# A minibinder against holo-[acyl-carrier-protein] synthase

Our target is holo-[acyl-carrier-protein] synthase from Lachnoclostridium phytofermentans: MIFGIGTDMIEINRVVKACERKTFLTKIYTEQEQKLLLSDIRKAASNFAVKEAVVKMFGTGFRAIAPNEIEVLRDNLGKPYVNLYGNAEILAKEHNVERIHVSITNTKELVSAYVIGEIIRE

We start from this 69-residue minibinder: RNENGLTAAEQRAENMRPLARAKRRFLEAAAAGDHDRMTSTFFDFLLDAPSDETVLQFMEFVADWYRRQ

Predicted structure:
């Protein structure tokens, strides 16, 4: 059963430029995300858009969730996936959201993220 | 405290124009319910912020605003 959907679109170069600020980089991204960004800084924009989309899916904004509680990584096939920590994890459990599906697409200048939260019944 | 809820020292610190301007623009976007403009205001400040300390101050301001909602 679908709990909710979230989407976000952001200019890639705005996020890449923000990553020049150490404070932004370390407060928004986990250490594993920061390692990912060493090989491809443009993924900062993709990951930020996913974080925004997840927050929109819950409908809470960032009032209870820090951005680094939503970790966005890539699997061996390059497919994006999300790990939740802290208050983000608690919120997902409260709503029985057991899967989060992620899709990312981009042009040279813009990235869009789409997120679906799924409640899984046995 | 003055009518903005600031001490004299806080008012002098807010006279740092880039940070004070960013806070004002963020609050204006928030009052309008314009989440895209809130995001845009955030990244605009990070582009031109005078130092990492002011980036930290602005990010803490934004986080604090969200907690009060």
């Amino acid at each position: 059963m679908i709990f909710g959907i979230g989407t976000d679109m952001i200019e890639i170069n705005r996020v890449v430029k923000a990553c020049e600020r150490k404070t932004f980089l370390t407060k928004i991204y986990t250490e594993q995300e920061q390692k990912l960004l060493l090989s491809d800084i443009r993924k900062a924009a993709s990951n930020f858009a996913v974080k925004e989309a997840v927050v929109k899916m819950f409908g809470t904004g960032f009032r209870a969730i820090a951005p680094n509680e939503i970790e966005v990584l890539r699997d061996n096939l390059g497919k994006p996936y999300v790990n939740l920590y802290g208050n983000a994890e608690i919120l997902a459990k409260e709503h029985n959201v057991e899967r989060i599906h992620v899709s990312i697409t981009n042009t040279k200048e813009l990235v869009s993220a789409y997120v679906i939260g799924e409640i899984i019944r046995e | 405290r003055n009518e903005n809820g600031l001490t004299a020292a806080e008012q002098r610190a807010e006279n740092m124009r880039p940070l004070a301007r960013a806070k004002r623009r963020f609050l204006e976007a928030a009052a309008a319910g314009d989440h895209d403009r809130m995001t845009s205001t955030f990244f605009d400040f990070l582009l031109d912020a005078p130092s990492d300390e002011t980036v930290l101050q602005f990010m803490e301001f934004v986080a604090d605003w969200y907690r009060r909602q």

Let's look at the site. On the binder's second helix, F43 sits against target I10, R14, V15, A18, F24 and F48, a largely hydrophobic patch. The third helix runs past target T23, K27 and I28 and reaches F62 and R63, while target R21 hydrogen-bonds to the binder's backbone near the connecting loop. Every structure and outcome here is a model's prediction, untested by experiment.

## 1. D36→F, D48→G and D52→G

We begin by replacing three binder aspartates. D36 grazes target K56, D48 grazes target R21, and D52 lies just within reach of target R21 and T23. The three together: a far worse binder, by prediction.

The mutant cannot be placed reliably on the target. Losing three negative charges beside basic residues may be costly, but we can't single out one substitution. We keep the starting design.

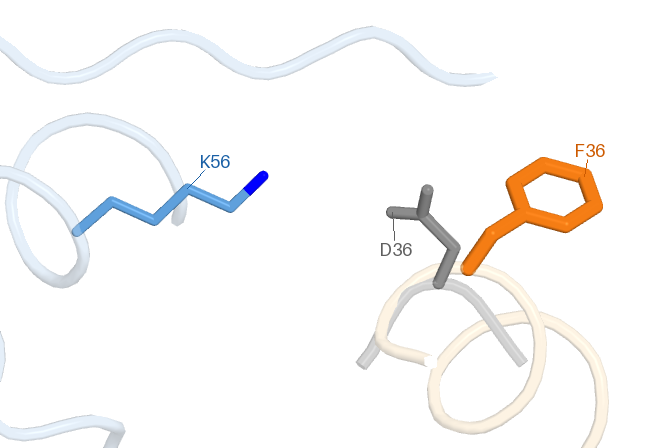
D36→F is overlaid on the earlier pose near target K56, with the old side chain gray, the new one orange and the target's residues blue. Dashes in these pictures mark polar contacts in a single prediction; the text goes by what most predictions agree on, which may be fewer bonds.

## 2. R37→L

Binder R37, on helix 2, makes no lasting contact with the target. We annotate R37→L as roughly neutral for predicted affinity.

Leucine makes none either, which probably explains the indifference. We leave the substitution behind.

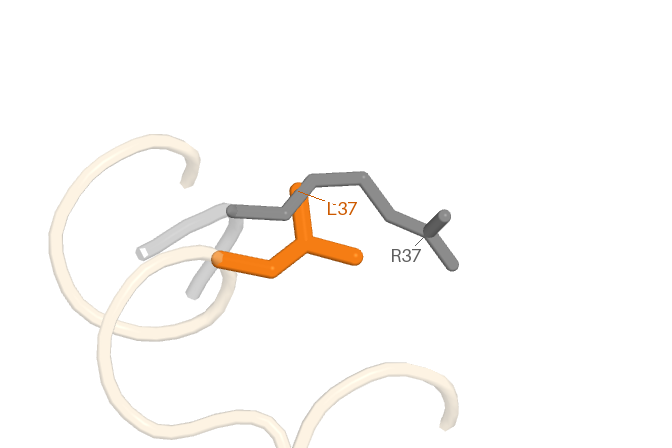
R37→L is shown with no target residue near enough to draw.

## 3. P18→Q

Now to helix 1, where binder P18 has no steady partner on the target. When P18→Q is introduced, the modelled complex is weaker.

No dependable binding arrangement emerges, and the contacts don't explain why. Proline stays.

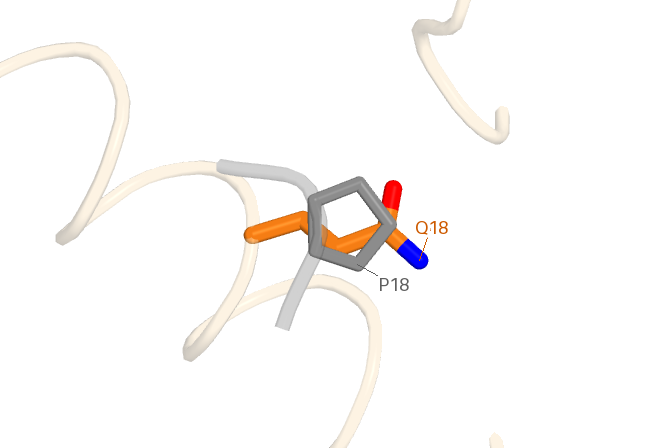
P18→Q appears alone, with no target residue within drawing range.

## 4. L47→W

Binder L47, near the end of helix 2, rests against target K17. In summary, L47→W is a large predicted setback.

The model finds no convincing way to seat this mutant. Perhaps the rigid indole is too bulky for the space that leucine occupies. We keep leucine.

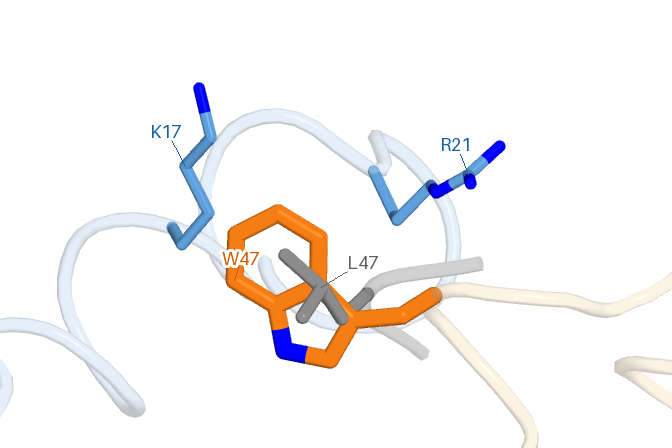
L47→W is laid onto the earlier pose beside target K17 and R21.

## 5. D52→L

Here binder D52 changes alone. It sits early in helix 3, brushing target R21 and T23. For predicted binding, D52→L is strongly detrimental.

The mutant's placement is uncertain. Both mutants lacking this aspartate fare badly, so its charge may suit the basic surroundings, or help stabilize the start of the helix. D52 remains.

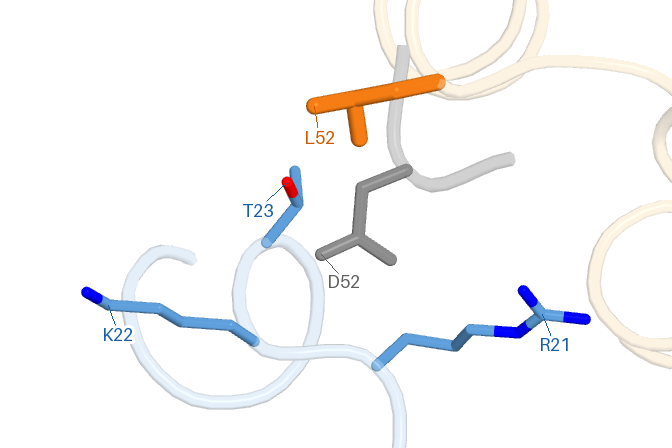
D52→L is superimposed on the earlier pose with target R21, K22 and T23.

## 6. F43→E, L46→F and R67→K

Binder F43 covers the hydrophobic patch, L46 lies against target A18 and F24, and R67 skims target R63. These substitutions together: a predicted worse binder.

We get no trustworthy contacts to inspect. Putting a carboxylate on a greasy surface is a plausible cause, although the other substitutions may contribute. None is retained.

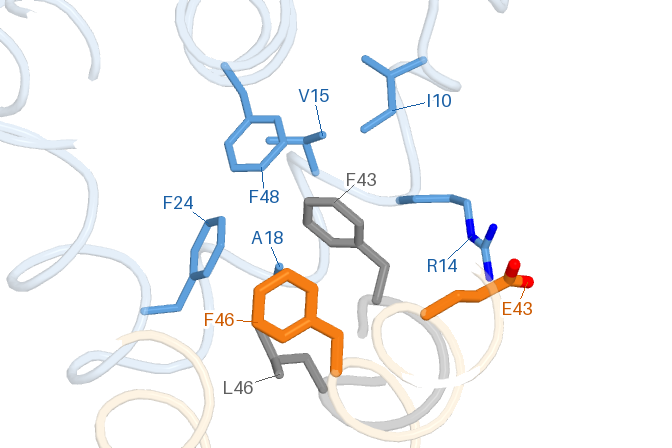
F43→E and L46→F are overlaid on the earlier pose among target I10, R14, V15, A18, F24 and F48.

## 7. L46→A

Binder L46 meets target A18 and F24 with its side chain, and target R21 with its backbone. The annotation for L46→A is about neutral in computed affinity.

Alanine keeps the backbone hydrogen bond, and the binder shifts. Its T39, F42 and F43 gain contacts with target V55, P67 and K51, respectively, while S40 lets go of target R14 and F42 leaves target F24. Gains and losses may cancel. The starting design is still the best design so far.

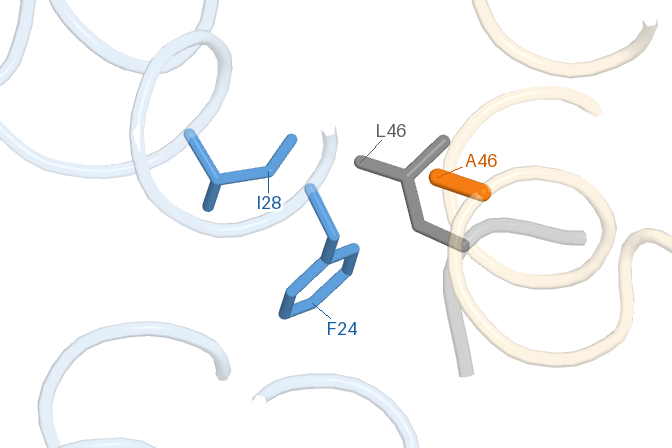
L46→A is shown near target F24 and I28, with the old binder laid onto the new pose.

## 8. D44→W

Binder D44, on helix 2, forms a salt bridge with target R14. With D44→W introduced, the complex is predicted to be tighter.

Tryptophan only grazes that arginine, and the binder moves. Its T39 now meets target V55 and K56, F42 trades target F24 for P67, and S40 loses its hydrogen bonds to target R14. The benefit may come from this reseating more than from the indole itself, so even a salt bridge can be worth giving up. This becomes the best design so far.

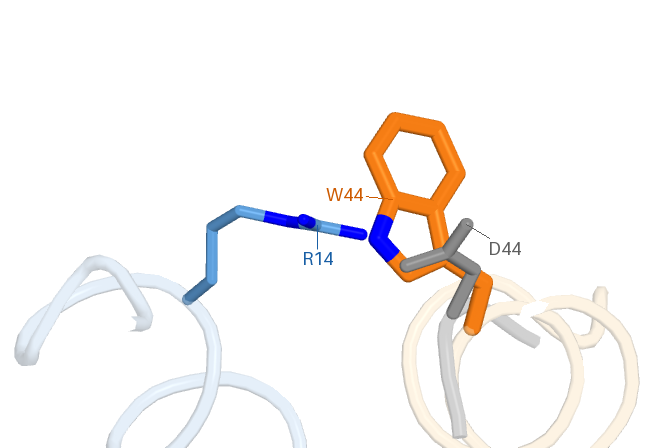
D44→W appears beside target R14, with the old binder superimposed on the new pose.

## 9. V55→F

The binder's own V55, on helix 3, currently touches only target T23. Our summary for V55→F is a predicted improvement.

Phenylalanine keeps that contact and reaches target F24, K27 and I28, although binder L46 loses touch with I28. The larger ring probably covers nonpolar surface that valine cannot reach, including the hydrocarbon stem of the lysine. We carry F55 forward with W44.

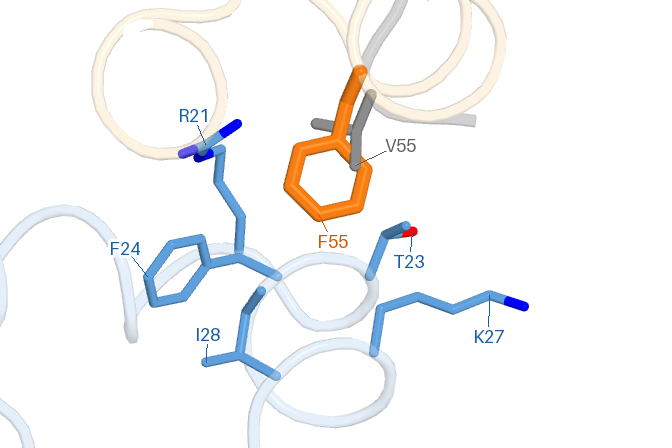
V55→F is shown among target R21, T23, F24, K27 and I28.

## 10. T39→F, D48→E and A49→L

Binder T39 lies against target V55 and K56, D48 now forms a salt bridge with target R14, and the backbone of loop residue A49 bonds to target R21. For binding, this combination is predicted to be highly detrimental.

No reliable complex emerges. All three side chains grow, so crowding is plausible, but we can't say where. We discard the set.

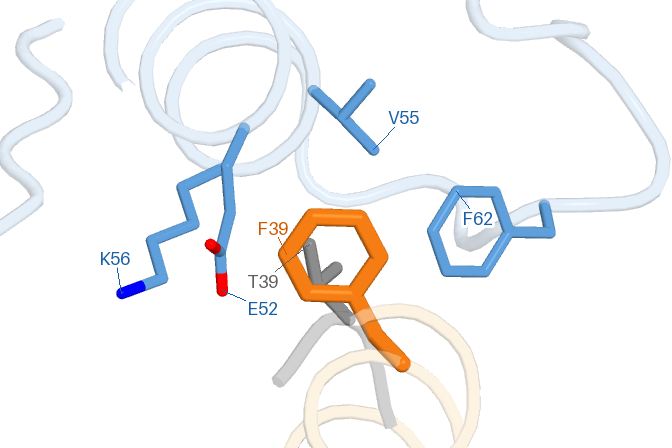
T39→F is shown with target E52, V55, K56 and F62.

## 11. W44→N, Q57→E and F58→V

Binder W44 now leans on target R14, while Q57 and F58 on helix 3 have no persistent target contacts. The trio: a better binder, according to the model.

Asparagine scarcely reaches R14, and E57 and V58 stay off the target. Binder D36 gains contact with target K56 as F42 leaves target P67. These contacts don't clearly explain the gain, and no one substitution can claim it, though tryptophan appears dispensable. All three enter the best design so far.

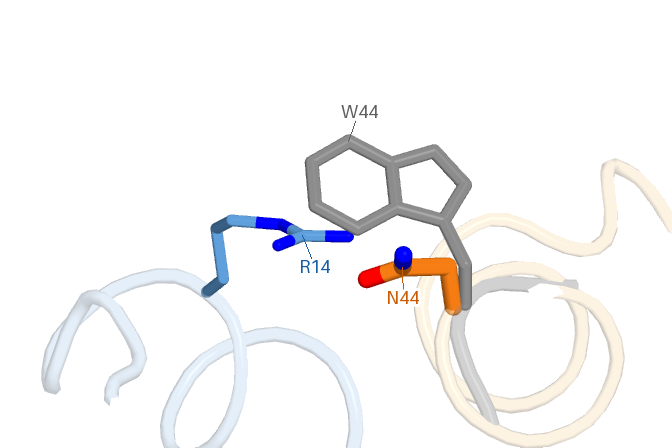
W44→N is shown next to target R14.

## 12. E28→R, T39→V and V58→M

Of these binder residues, only T39 steadily touches the target, at V55 and K56. We annotate the set as approximately neutral for predicted affinity.

Valine preserves both contacts, and R28 and M58 add none. Since valine and threonine have similar shapes, size may matter more here than the hydroxyl. We adopt none of them.

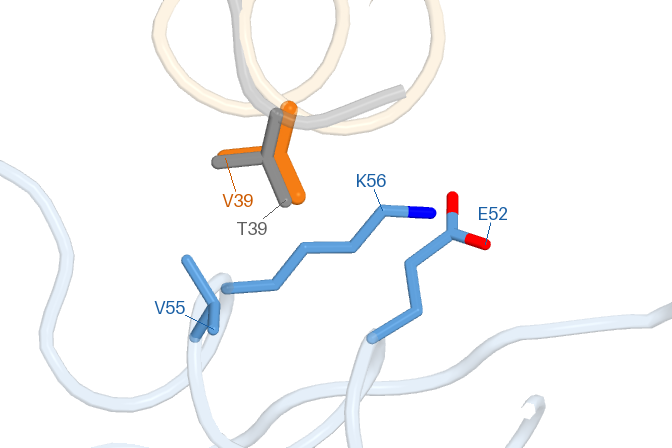
T39→V appears with target E52, V55 and K56.

## 13. D36→S, L46→V and Y66→M

Binder D36 rests on target K56, the L46 backbone bonds to target R21, and Y66 covers target F62, R63 and A64. When these substitutions are introduced, the computed complex is weaker.

Serine hardly reaches K56, valine keeps the bond and adds target F48, and methionine retains tyrosine's partners. Binder M38 and F42 pick up target F62 and P67, while M59 loses target K27. Removing the acid near K56 or the aromatic ring might outweigh the added contacts, but we can't separate these effects. We drop this mutant.

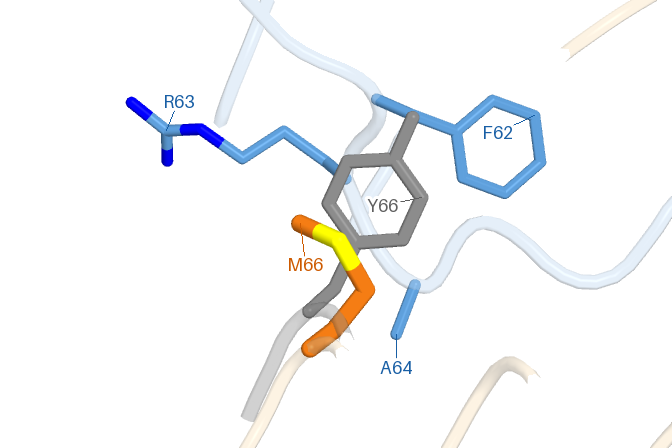
Y66→M is shown against target F62, R63 and A64.

## 14. A49→V

In the binder's loop, A49 hydrogen-bonds through its backbone to target R21. In summary, A49→V is a setback for predicted binding.

Valine presses against the arginine, but the hydrogen bond disappears, as do the backbone bond from binder L47 to R21 and the contact of binder M59 with target K27. A branched side chain probably disturbs the way the arginine meets this turn. We keep alanine.

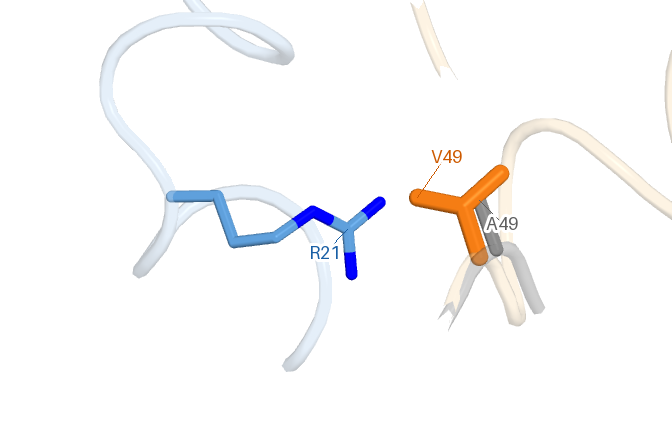
A49→V is shown beside target R21.

## 15. E28→R, S40→R and T41→I

Binder S40 lightly touches target E52, while binder E28 and T41 have no regular partners across the interface. For modelled binding, these substitutions together are about neutral.

R28 and I41 remain out of contact. R40 brings a positive charge near target K56, yet no clear penalty follows, perhaps because both side chains are flexible. The best design so far is unchanged.

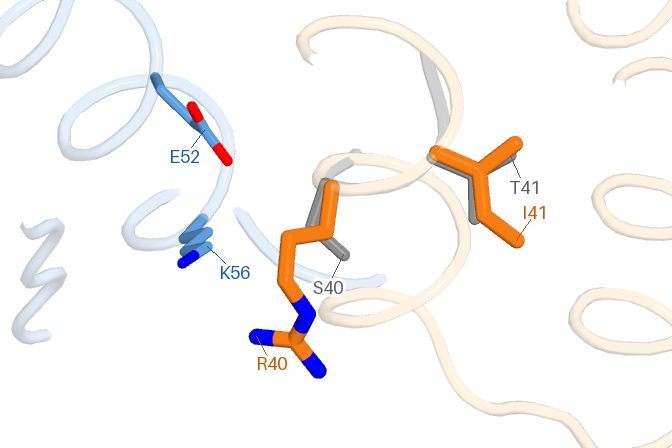
S40→R and T41→I appear with target E52 and K56.

## 16. H35→S

Binder H35, early in helix 2, sits against G59 in a target loop. H35→S: essentially no change in predicted binding.

Serine touches the same glycine, suggesting that this contact doesn't need the imidazole ring. We stay with histidine.

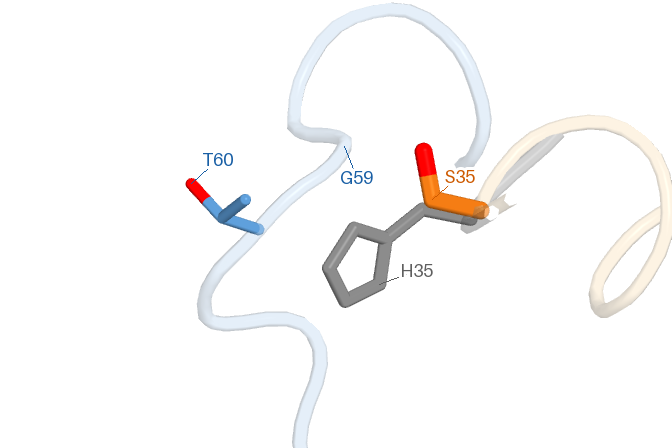
H35→S is shown near target G59 and T60.

## 17. L46→Y

Binder L46 currently engages the target through its backbone hydrogen bond to R21. The annotation for L46→Y is roughly neutral in expected affinity.

Tyrosine keeps that bond and reaches target I28 and P67. However, binder A49 loses its bond to target R21, and Y66 leaves target F62. As with alanine earlier, the trade seems to even out. Leucine remains.

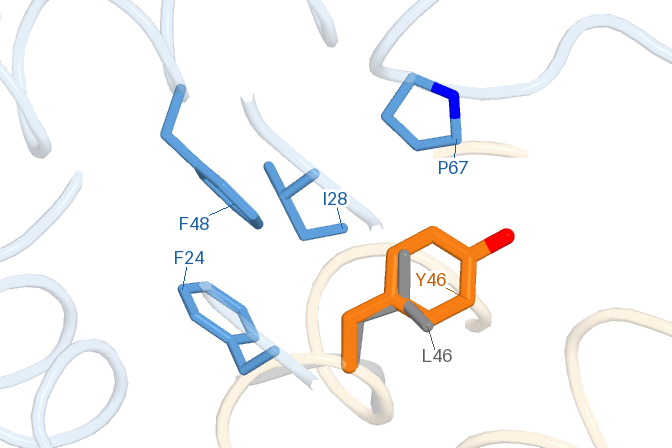
L46→Y is shown among target F24, I28, F48 and P67.

## 18. N44→Q, L47→E and Y66→M

Binder N44 brushes target R14, and Y66 lies on target F62, R63 and A64. Binder L47 by now occupies the patch of target I10, R14, V15, F24 and F48, with its backbone bonded to R21. With all three substitutions introduced, the predicted complex is far weaker.

Glutamate forms a salt bridge with R14 but abandons the rest of the patch and R21. The binder shifts, and M66 meets target F62, A66 and P67, with a backbone bond to A64. Binder H35 gains target E52, but D36 and T39 lose their packing, and D36 approaches the like-charged target D8. Losing leucine's hydrophobic contacts is a likely cause, though it isn't isolated. We keep none of these.

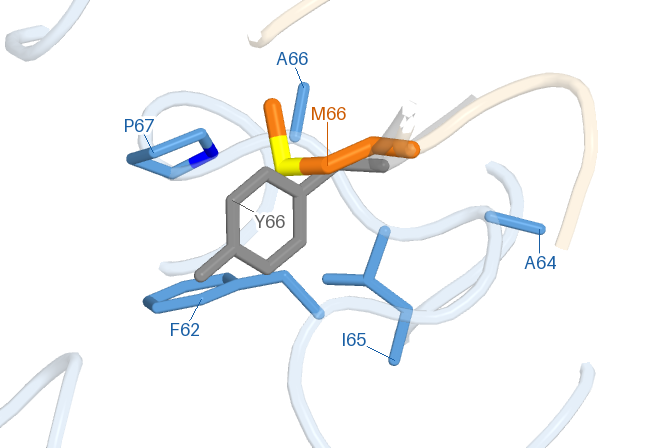
Y66→M appears with target F62, A64, I65, A66 and P67, with the old binder laid onto the new pose.

## What this target wants

The best design overall carries D44→N, V55→F, Q57→E and F58→V. It is predicted to bind far better than the start, and its interface is modelled with confidence.

Here is its sequence: RNENGLTAAEQRAENMRPLARAKRRFLEAAAAGDHDRMTSTFFNFLLDAPSDETFLEVMEFVADWYRRQ

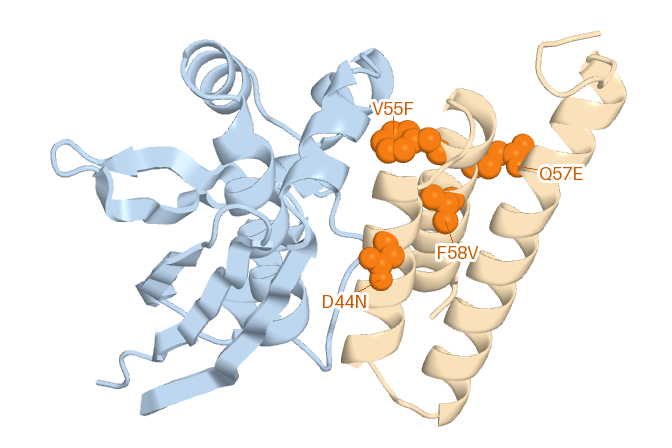
The whole final complex shows the target in pale blue and the binder in pale orange, with side chains that differ from the start as orange spheres.

The predictions favor a hydrophobic center. Binder L47 covers the patch around target I10, V15 and F24, while F43 lies against target F48, K51, E52, V55 and P67. An aromatic ring at binder position 55, spanning target T23, F24, K27 and I28, gives the most readily explained gain. Binder L56, M59 and Y66 extend the contact along helix 3.

Around that center, the favored binder has a compact threonine or valine at 39, a neutral residue at 44, and alanine at 49, where target R21 meets the backbone. It also keeps aspartates at 36, 48 and 52, facing target K56, R14 and T23, although only D52 is examined alone. Binder positions 35, 37 and 46 tolerate the single substitutions we see here.

The predictions argue against tryptophan at binder position 47 and leucine at 52, at least in the starting pose, against valine at 49, and against assuming that a noncontacting residue like P18 is free to change. More tentatively, since the evidence comes from combined substitutions, they favor keeping charge out of positions 43 and 47.